# Designing a nanobody against a YdhG-like protein

Our target is a YdhG-like domain-containing protein from Pedobacter.

Target sequence: MKTDFVEIFQTIRAGLQPYTANGFTALVNSETNYELWSERKVSFEGRKEAPMYFTSVKILKGYVGFYLMSLYIEPELKAMLHPDLLKLLKGKSCFNIKRMDDTLMAQIDEALAVTFTFYKQKGWV

Starting nanobody: EVQLVESGGGLVQPGGSLTLSCAASGFTDSIDEMAWYRQAPGKKRELVAGIAIGDYITYADSVKGRFTISRDNAKNSVYLQMNSLRAEDTAVYYCAAYTSTLDSADEFDYWGQGTLVTVSS

Predicted starting complex, target first:
């Protein structure tokens, strides 16, 4: 069980890093913020062609924020995520993480795979 | 104290332009989305445009191509450029925001007081 936010951040960041081999670029990469974007310059729903945000992990005030943009865009994807992970979801796309163990990290890894599949199906990566 | 302050409303002729501004202050949590809503007399409040984390922008169909939302992170501000204004754009325009801690049945937990836009010949 990890409760140190730097350790939680680095654990999640390590789960995100392999996606840089799957068409994503770490356009923000600092000690407190790691963001993965697709640089495919996607245009959809009248949006101008631009890099497409995928996910991030950030140290915020009082928690570690894990963001999945897919949940903002397609809320029905929540049905594919583990209920215990969904209990941490605030707003539309941010999981507020204060404690980390191997079970939670496995649930995060599954959520990343689900949302990566969604991005591939849309042609965004 | 958390505040959203709108400005830039006024009277404008059809076909004219206005820029609305919303300045955010007092937020200690990450702001995950800022949006403009509007409410015309006798109508429900409706989303006009939103800008979410990752610069993800949404427009109502009625304003696409005429309105542009943008933000300035250095000023913690969001803007709505309104071009080709029509009589049906007459409404009170509200700035709204939610943060990364939103625990809500409502989509937005912070609202400004509104700024009136009147489009009249």
């Amino acid at each position: 069980m990890k409760t140190d936010f730097v350790e939680i951040f680095q654990t999640i960041r390590a789960g995100l890093q392999p996606y840089t081999a799957n068409g994503f670029t770490a356009l923000v990469n600092s000690e407190t913020n790691y963001e993965l974007w697709s640089e495919r310059k996607v245009s959809f729903e009248g949006r101008k062609e631009a890099p497409m945000y995928f996910t991030s992990v950030k140290i915020l005030k009082g928690y570690v924020g894990f963001y999945l943009m897919s949940l903002y865009i397609e809320p029905e994807l929540k049905a594919m995520l583990h209920p215990d992970l969904l209990k941490l979801l605030k707003g539309k796309s941010c999981f507020n993480i204060k404690r980390m163990d191997d079970t939670l990290m496995a649930q995060i890894d599954e959520a990343l795979a689900v949302t990566f599949t969604f991005y591939k199906q849309k042609g965004w990566v | 104290e958390v505040q959203l302050v709108e400005s830039g409303g006024g009277l404008v002729q059809p076909g004219g332009s206005l820029t609305l501004s919303c300045a955010a202050s007092g937020f200690t949590d990450s702001i995950d989305e800022m949006a403009w809503y509007r409410q015309a007399p006798g109508k429900k409040r409706e989303l006009v445009a939103g800008i979410a984390i990752g610069d993800y922008i949404t427009y109502a169909d009625s304003v696409k191509g005429r309105f542009t939302i943008s933000r300035d992170n250095a000023k913690n501000s969001v803007y709505l450029q309104m071009n080709s204004l029509r009589a049906e754009d007459t409404a009170v325009y509200y700035c709204a925001a939610y943060t990364s801690t939103l625990d809500s049945a409502d989509e937005f937990d912070y609202w400004g007081q509104g700024t009136l836009v009147t489009v009249s010949s």

Every structure and binding outcome here is computed rather than measured.

## The CDR loops and the target's tyrosines

We begin with D32E, G54N and Y56F, numbering residues sequentially along each chain. In silico, affinity falls far below that of the starting nanobody, which stays our working design. In the original, binder Asp32 hydrogen-bonds to target Tyr67, Gly54 grazes target Trp37 and Tyr53, and Tyr56 nestles against target Phe44, Arg47, Met52, Met69, Tyr72 and Ile73. The variant cannot be placed reliably, and we cannot tell which mutation is responsible.

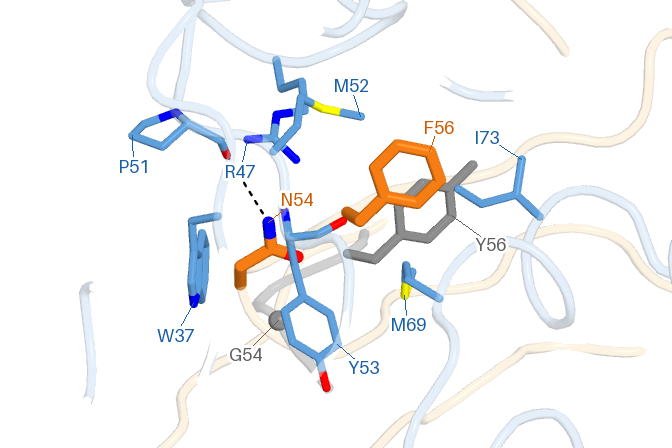
Y56F and G54N near target Trp37, Met52, Tyr53 and Met69, with old side chains in gray, new ones in orange and target residues in blue. Each close-up shows one of several predicted models, with close polar atoms joined by dashes; the discussion ignores those that don't recur across predictions.

The Y98H variant's predicted binding badly underperforms the working design. Tyr98, in the binder's CDR3, lies against target Lys92, and with histidine there no trustworthy complex emerges. Perhaps the smaller, more polar ring is a poorer partner for the lysine's hydrocarbon stem.

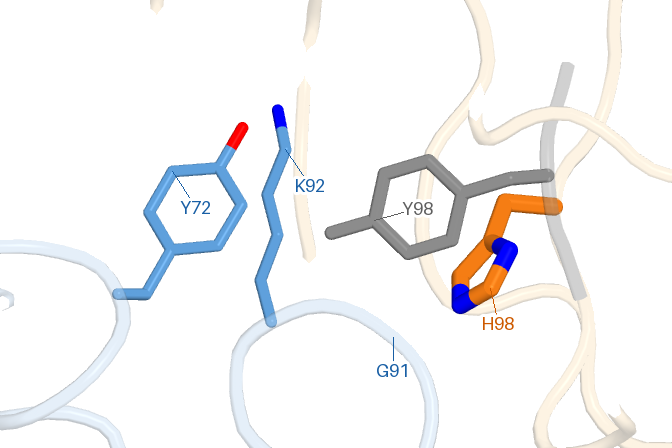
Y98H beside target Tyr72, Gly91 and Lys92.

Now CDR2 receives D55N, Y56W and I57L, and the predicted outcome is an improvement. Binder Trp56 keeps the tyrosine's contacts with target Met52, Met69, Tyr72 and Ile73, leaves Phe44 and Arg47, and reaches Trp124. Its neighbors at 55 and 57, which used to brush target Arg47, now make no lasting contact. The broader indole ring plausibly suits this hydrophobic patch, though we cannot credit it alone. All three mutations enter the working design.

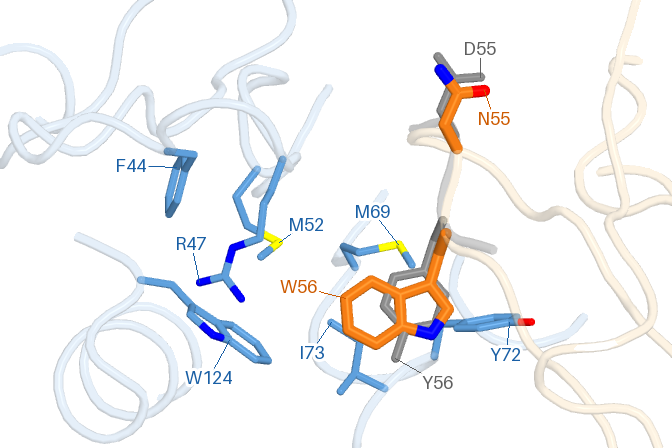
Y56W and D55N with target Arg47, Met52, Met69, Tyr72, Ile73 and Trp124.

With I53L and Y98T, computed affinity declines steeply relative to the working design. Binder Leu53 meets target Tyr53 and Tyr67, as isoleucine does, but the short Thr98 loses touch with target Lys92. That fits a need for tyrosine at 98, although leucine's different branching may also matter.

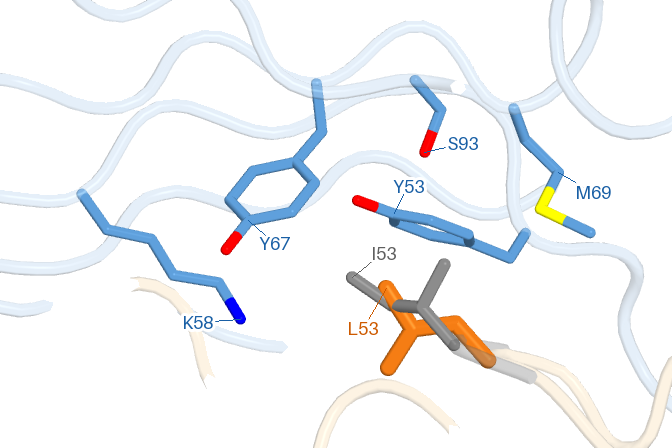
I53L among target Tyr53, Tyr67 and Met69.

The design with W56Y, L57A and Y98F is predicted to trail the working design by a wide margin. Here the nanobody shifts on the target. Its Tyr56 trades target Trp124 for Phe44 and hydrogen-bonds to target Tyr119 and the Tyr53 backbone, while Ala57 skims target Tyr72. Binder Phe98 lets go of target Lys92, and Ser100 loses its backbone bond to target Asn96 while finding other partners. Notice that new hydrogen bonds need not mean a better design.

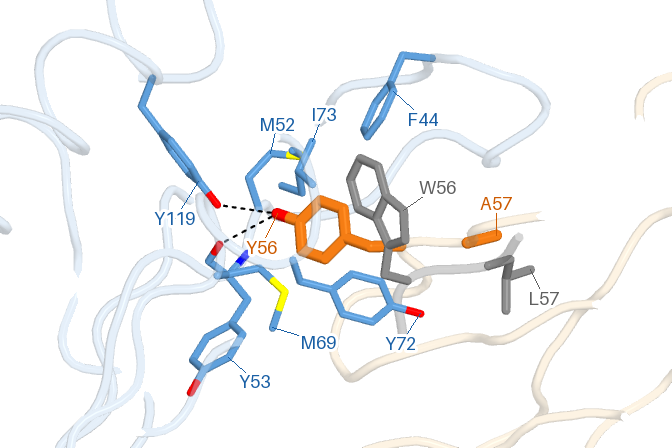
W56Y and L57A near target Phe44, Tyr53, Tyr72 and Tyr119.

## Polar contacts and the hydrophobic patch

Next come E33I and E107L, and the outcome is a large decline in predicted binding. Binder Glu33 normally hydrogen-bonds to target Tyr72 and forms a salt bridge with Lys92, whereas binder Glu107 has no regular partner on the target. We have no dependable structure for the variant, but isoleucine can make neither polar interaction, so position 33 is the likelier cause.

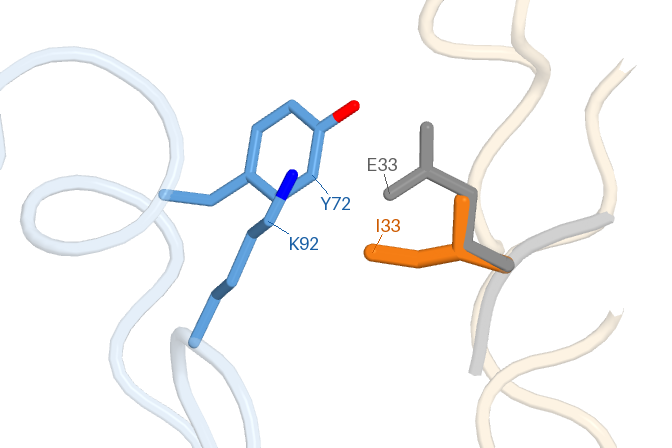
E33I with target Tyr72 and Lys92, the variant overlaid on the earlier design's pose.

In silico, the T101D variant's affinity drops far below the working design's. Binder Thr101 rests on target Tyr63, which the aspartate hardly reaches. Nearby, binder Leu102 loses its backbone hydrogen bond to target Gly91, although Tyr98 gains bonds to the backbone of target Lys90 and Lys92. A negative charge beside the aromatic ring may be unsettling CDR3.

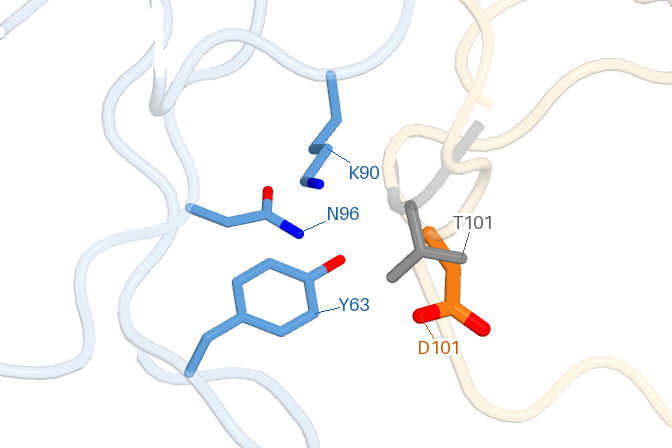
T101D near target Tyr63, Lys90 and Asn96.

With D32L, E33D and T101V, modelled binding again falls far short of the working design, and the binding mode is uncertain. On chemical grounds, binder Leu32 cannot keep the side-chain hydrogen bond to target Tyr67, and Asp33 has less reach toward target Tyr72 and Lys92. Val101 removes a hydroxyl beside target Tyr63. Any of these could contribute.

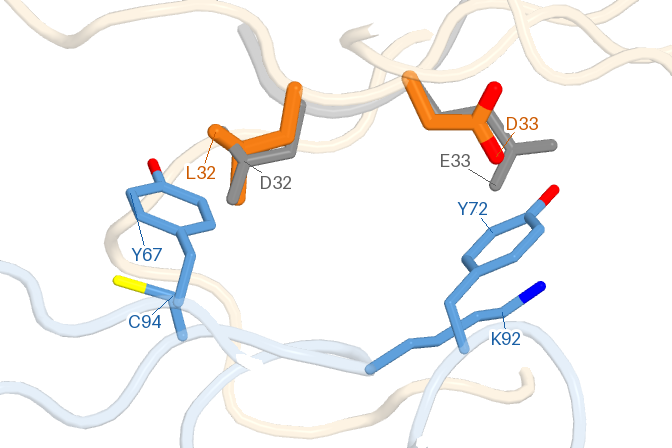
E33D and D32L with target Tyr67, Tyr72 and Lys92, superimposed on the earlier design's pose.

Take W56I, T58M and E107Y: the predicted result is a heavy loss. In the working design, Trp56 covers the target patch around Met69 and Ile73, Thr58 just grazes target Tyr72, and Glu107 stays out of contact. Losing the large ring is a reasonable suspect, but we have no reliable complex to check that against.

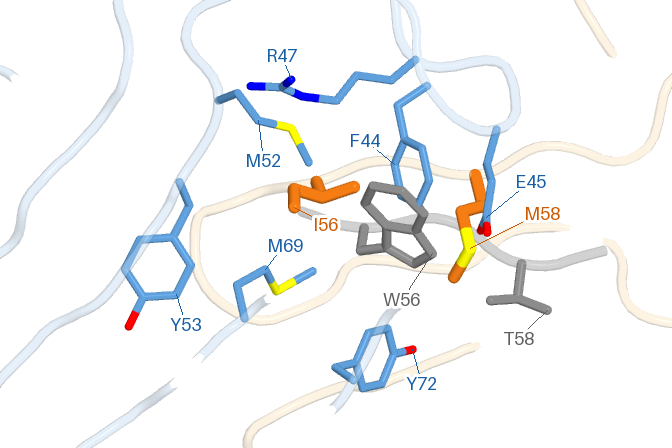
W56I and T58M near target Phe44, Met52, Met69 and Tyr72.

Computed affinity for the S30T, D32E and S100F design also sinks far below the working design's. Before mutation, binder Ser30 touches target Leu60 and Asp32 bonds to target Tyr67. Binder Ser100 sits against target Cys94 and hydrogen-bonds to Tyr63 and, through its backbone, Asn96. Phenylalanine lacks the hydroxyl and may be too bulky, though the variant's placement is too uncertain to say.

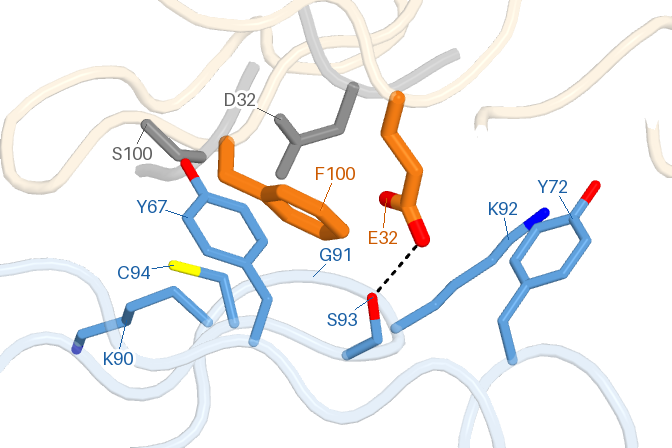
S100F and D32E with target Tyr67, Tyr72, Lys92 and Cys94.

## CDR3 beside target Gly91 and Tyr63

The L102S and A105G variant's predicted binding outperforms the working design. Binder Ser102 gives up leucine's packing against target Gly91 but keeps the hydrogen bond between their backbones. Gly105 comes lightly against target Lys92, where alanine had no steady contact, and binder Ser30 leaves target Leu60. These contacts do not really explain the gain; smaller residues may simply let the loop settle. We carry both mutations forward.

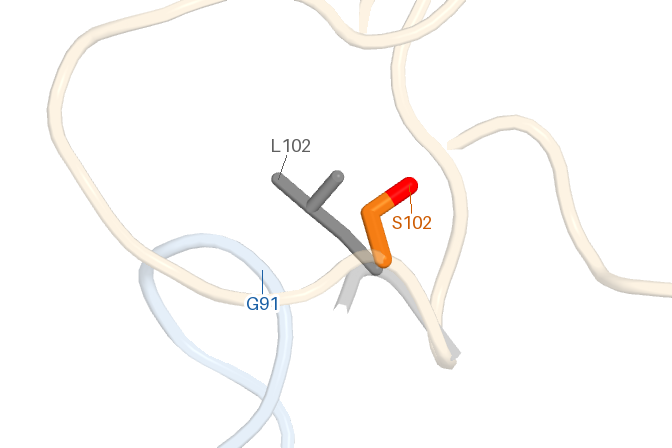
L102S beside target Gly91.

The binder now takes T101S, and the computed outcome is an improvement. Serine rests on target Tyr63 just as threonine does, and over in CDR1, binder Asp29 gains a hydrogen bond to that same tyrosine. Removing a methyl group may give both loops room to gather around the ring. Ser101 joins the working design.

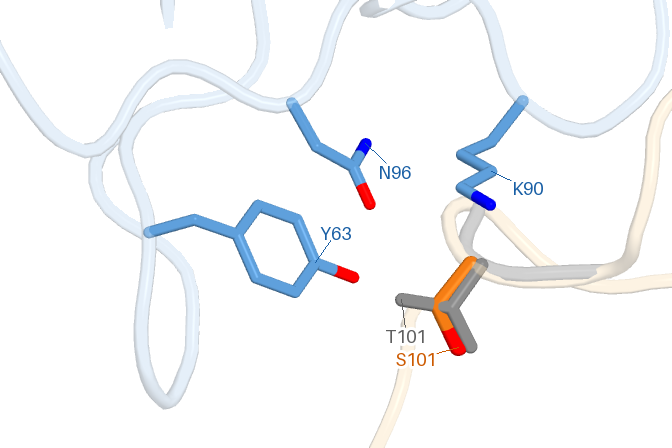
T101S near target Tyr63, Lys90 and Asn96.

With T28R and S101W, affinity in silico declines sharply from the working design. Binder Thr28 only brushes target Lys61, but Arg28 presses against it, bringing positive charges together. Binder Trp101 still contacts target Tyr63 and adds a backbone bond to it, yet Asp29's bond disappears. Repulsion and crowding could both be at work.

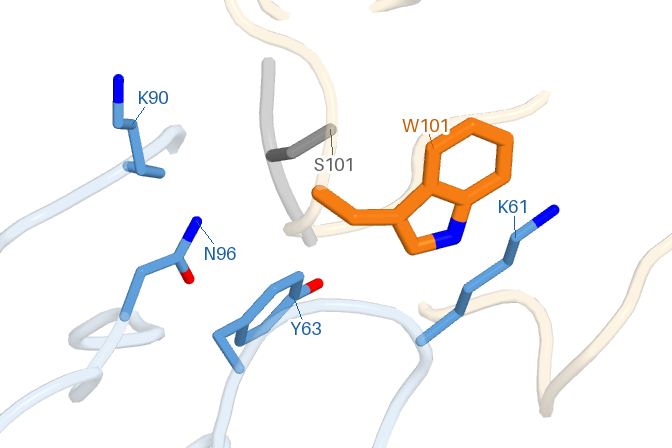
S101W with target Lys61, Tyr63, Lys90 and Asn96.

## Around target Tyr67 and Met69

The I53F variant is predicted to underperform the working design severely. Binder Ile53 now lies against target Tyr53, Tyr67 and Met69, and phenylalanine keeps those partners while adding Tyr72. So the contacts alone do not explain the loss. The site may prefer isoleucine's compact, branched shape, which would also fit the earlier leucine design.

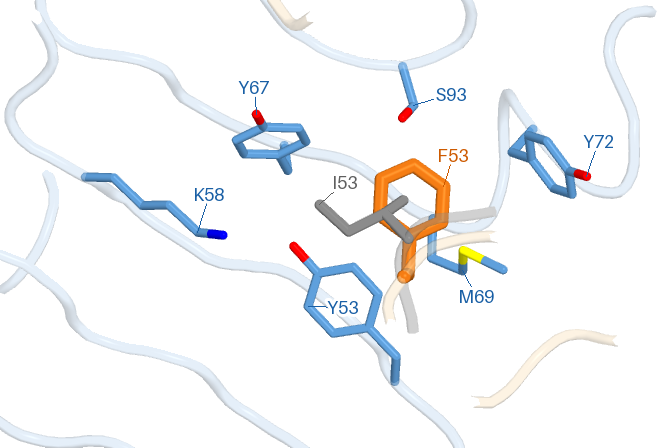
I53F among target Tyr53, Tyr67, Met69 and Tyr72.

Consider S100W, for which the outcome is a steep decline in predicted binding. The tryptophan abandons serine's partners, target Tyr63, Cys94 and Asn96, for Tyr67, Met69, Tyr72 and Ser93. CDR2 picks up contacts with target Trp37 and Arg47, but binder Asp29 and Asp32 lose their bonds to target Tyr63 and Tyr67. Bulk here seems to pry the polar network apart.

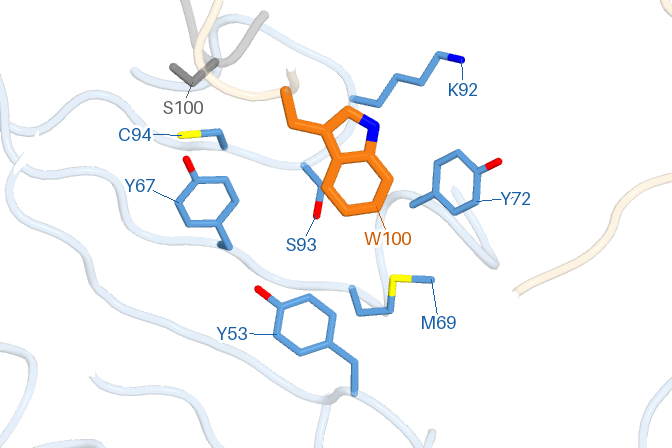
S100W with target Tyr67, Met69, Tyr72, Ser93 and Cys94.

For W56Y, S101T and G105A, each a return to the starting residue, modelled affinity lands far below the working design's. Binder Tyr56 retains target Met69, Tyr72 and Ile73 and adds Phe44. Thr101 stays on target Tyr63, and Ala105 adds a glancing contact with target Lys78. The clear casualty is binder Asp29's bond to Tyr63, consistent with what T101S shows, though the other reversions may share the blame.

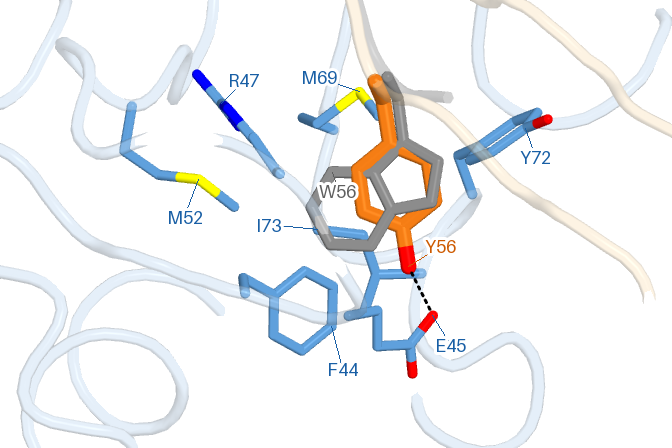
W56Y near target Phe44, Met69, Tyr72 and Ile73.

The T28E, I53K and S101W variant's expected binding lags far behind the working design. Binder Glu28 forms a salt bridge with target Lys61, and Lys53 forms one with target Glu35. But the lysine gives up isoleucine's packing with target Tyr67 and Met69, Trp101 leaves target Tyr63 to graze Asn96, and binder Asp29 and Asp32 lose their hydrogen bonds. The new charge pairs apparently cannot repay those losses.

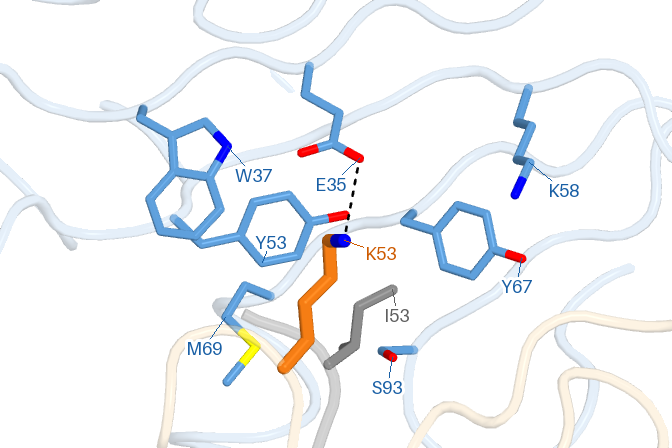
I53K with target Glu35, Tyr53, Tyr67 and Met69.

## The whole interface

Our best design carries D55N, Y56W, I57L, T101S, L102S and A105G. It is predicted to bind far better than the start, with a confidently modelled interface.

Final sequence: EVQLVESGGGLVQPGGSLTLSCAASGFTDSIDEMAWYRQAPGKKRELVAGIAIGNWLTYADSVKGRFTISRDNAKNSVYLQMNSLRAEDTAVYYCAAYTSSSDSGDEFDYWGQGTLVTVSS

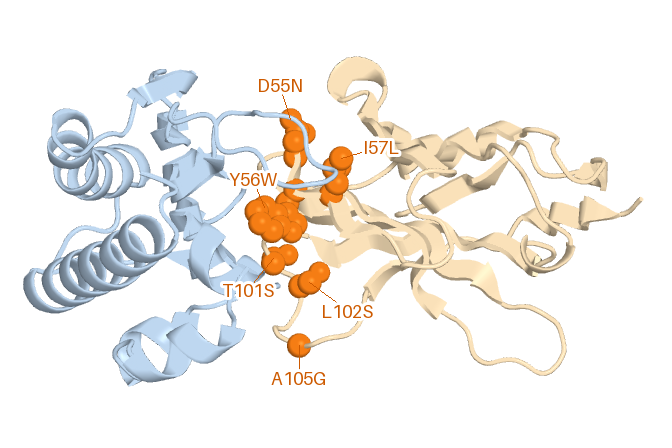
The final complex, with the target in pale blue, the binder in pale orange and side chains that differ from the start as orange spheres.

So what does this target want? In CDR2, the predictions favor hydrophobic side chains of particular shapes: isoleucine at 53 against target Tyr53, Tyr67 and Met69, and tryptophan at 56 over target Met69, Tyr72 and Ile73, although position 56 is never changed alone. In CDR1, they favor keeping acidic Asp29, Asp32 and Glu33 as hydrogen-bond partners for target Tyr63, Tyr67 and Tyr72, respectively.

In CDR3, they favor Tyr98 against target Gly91 and Lys92, and Asp103 paired with target Lys90. Between these lie small serines at 100 to 102, following target Tyr63, Cys94, Asn96 and Gly91, partly through backbone bonds.

The predictions argue against replacing binder Ile53 or Tyr98, adding bulk at 100 or 101, and putting a negative charge at 101. Above all, they discourage adding new contacts at the cost of the hydrogen bonds to the target's tyrosines.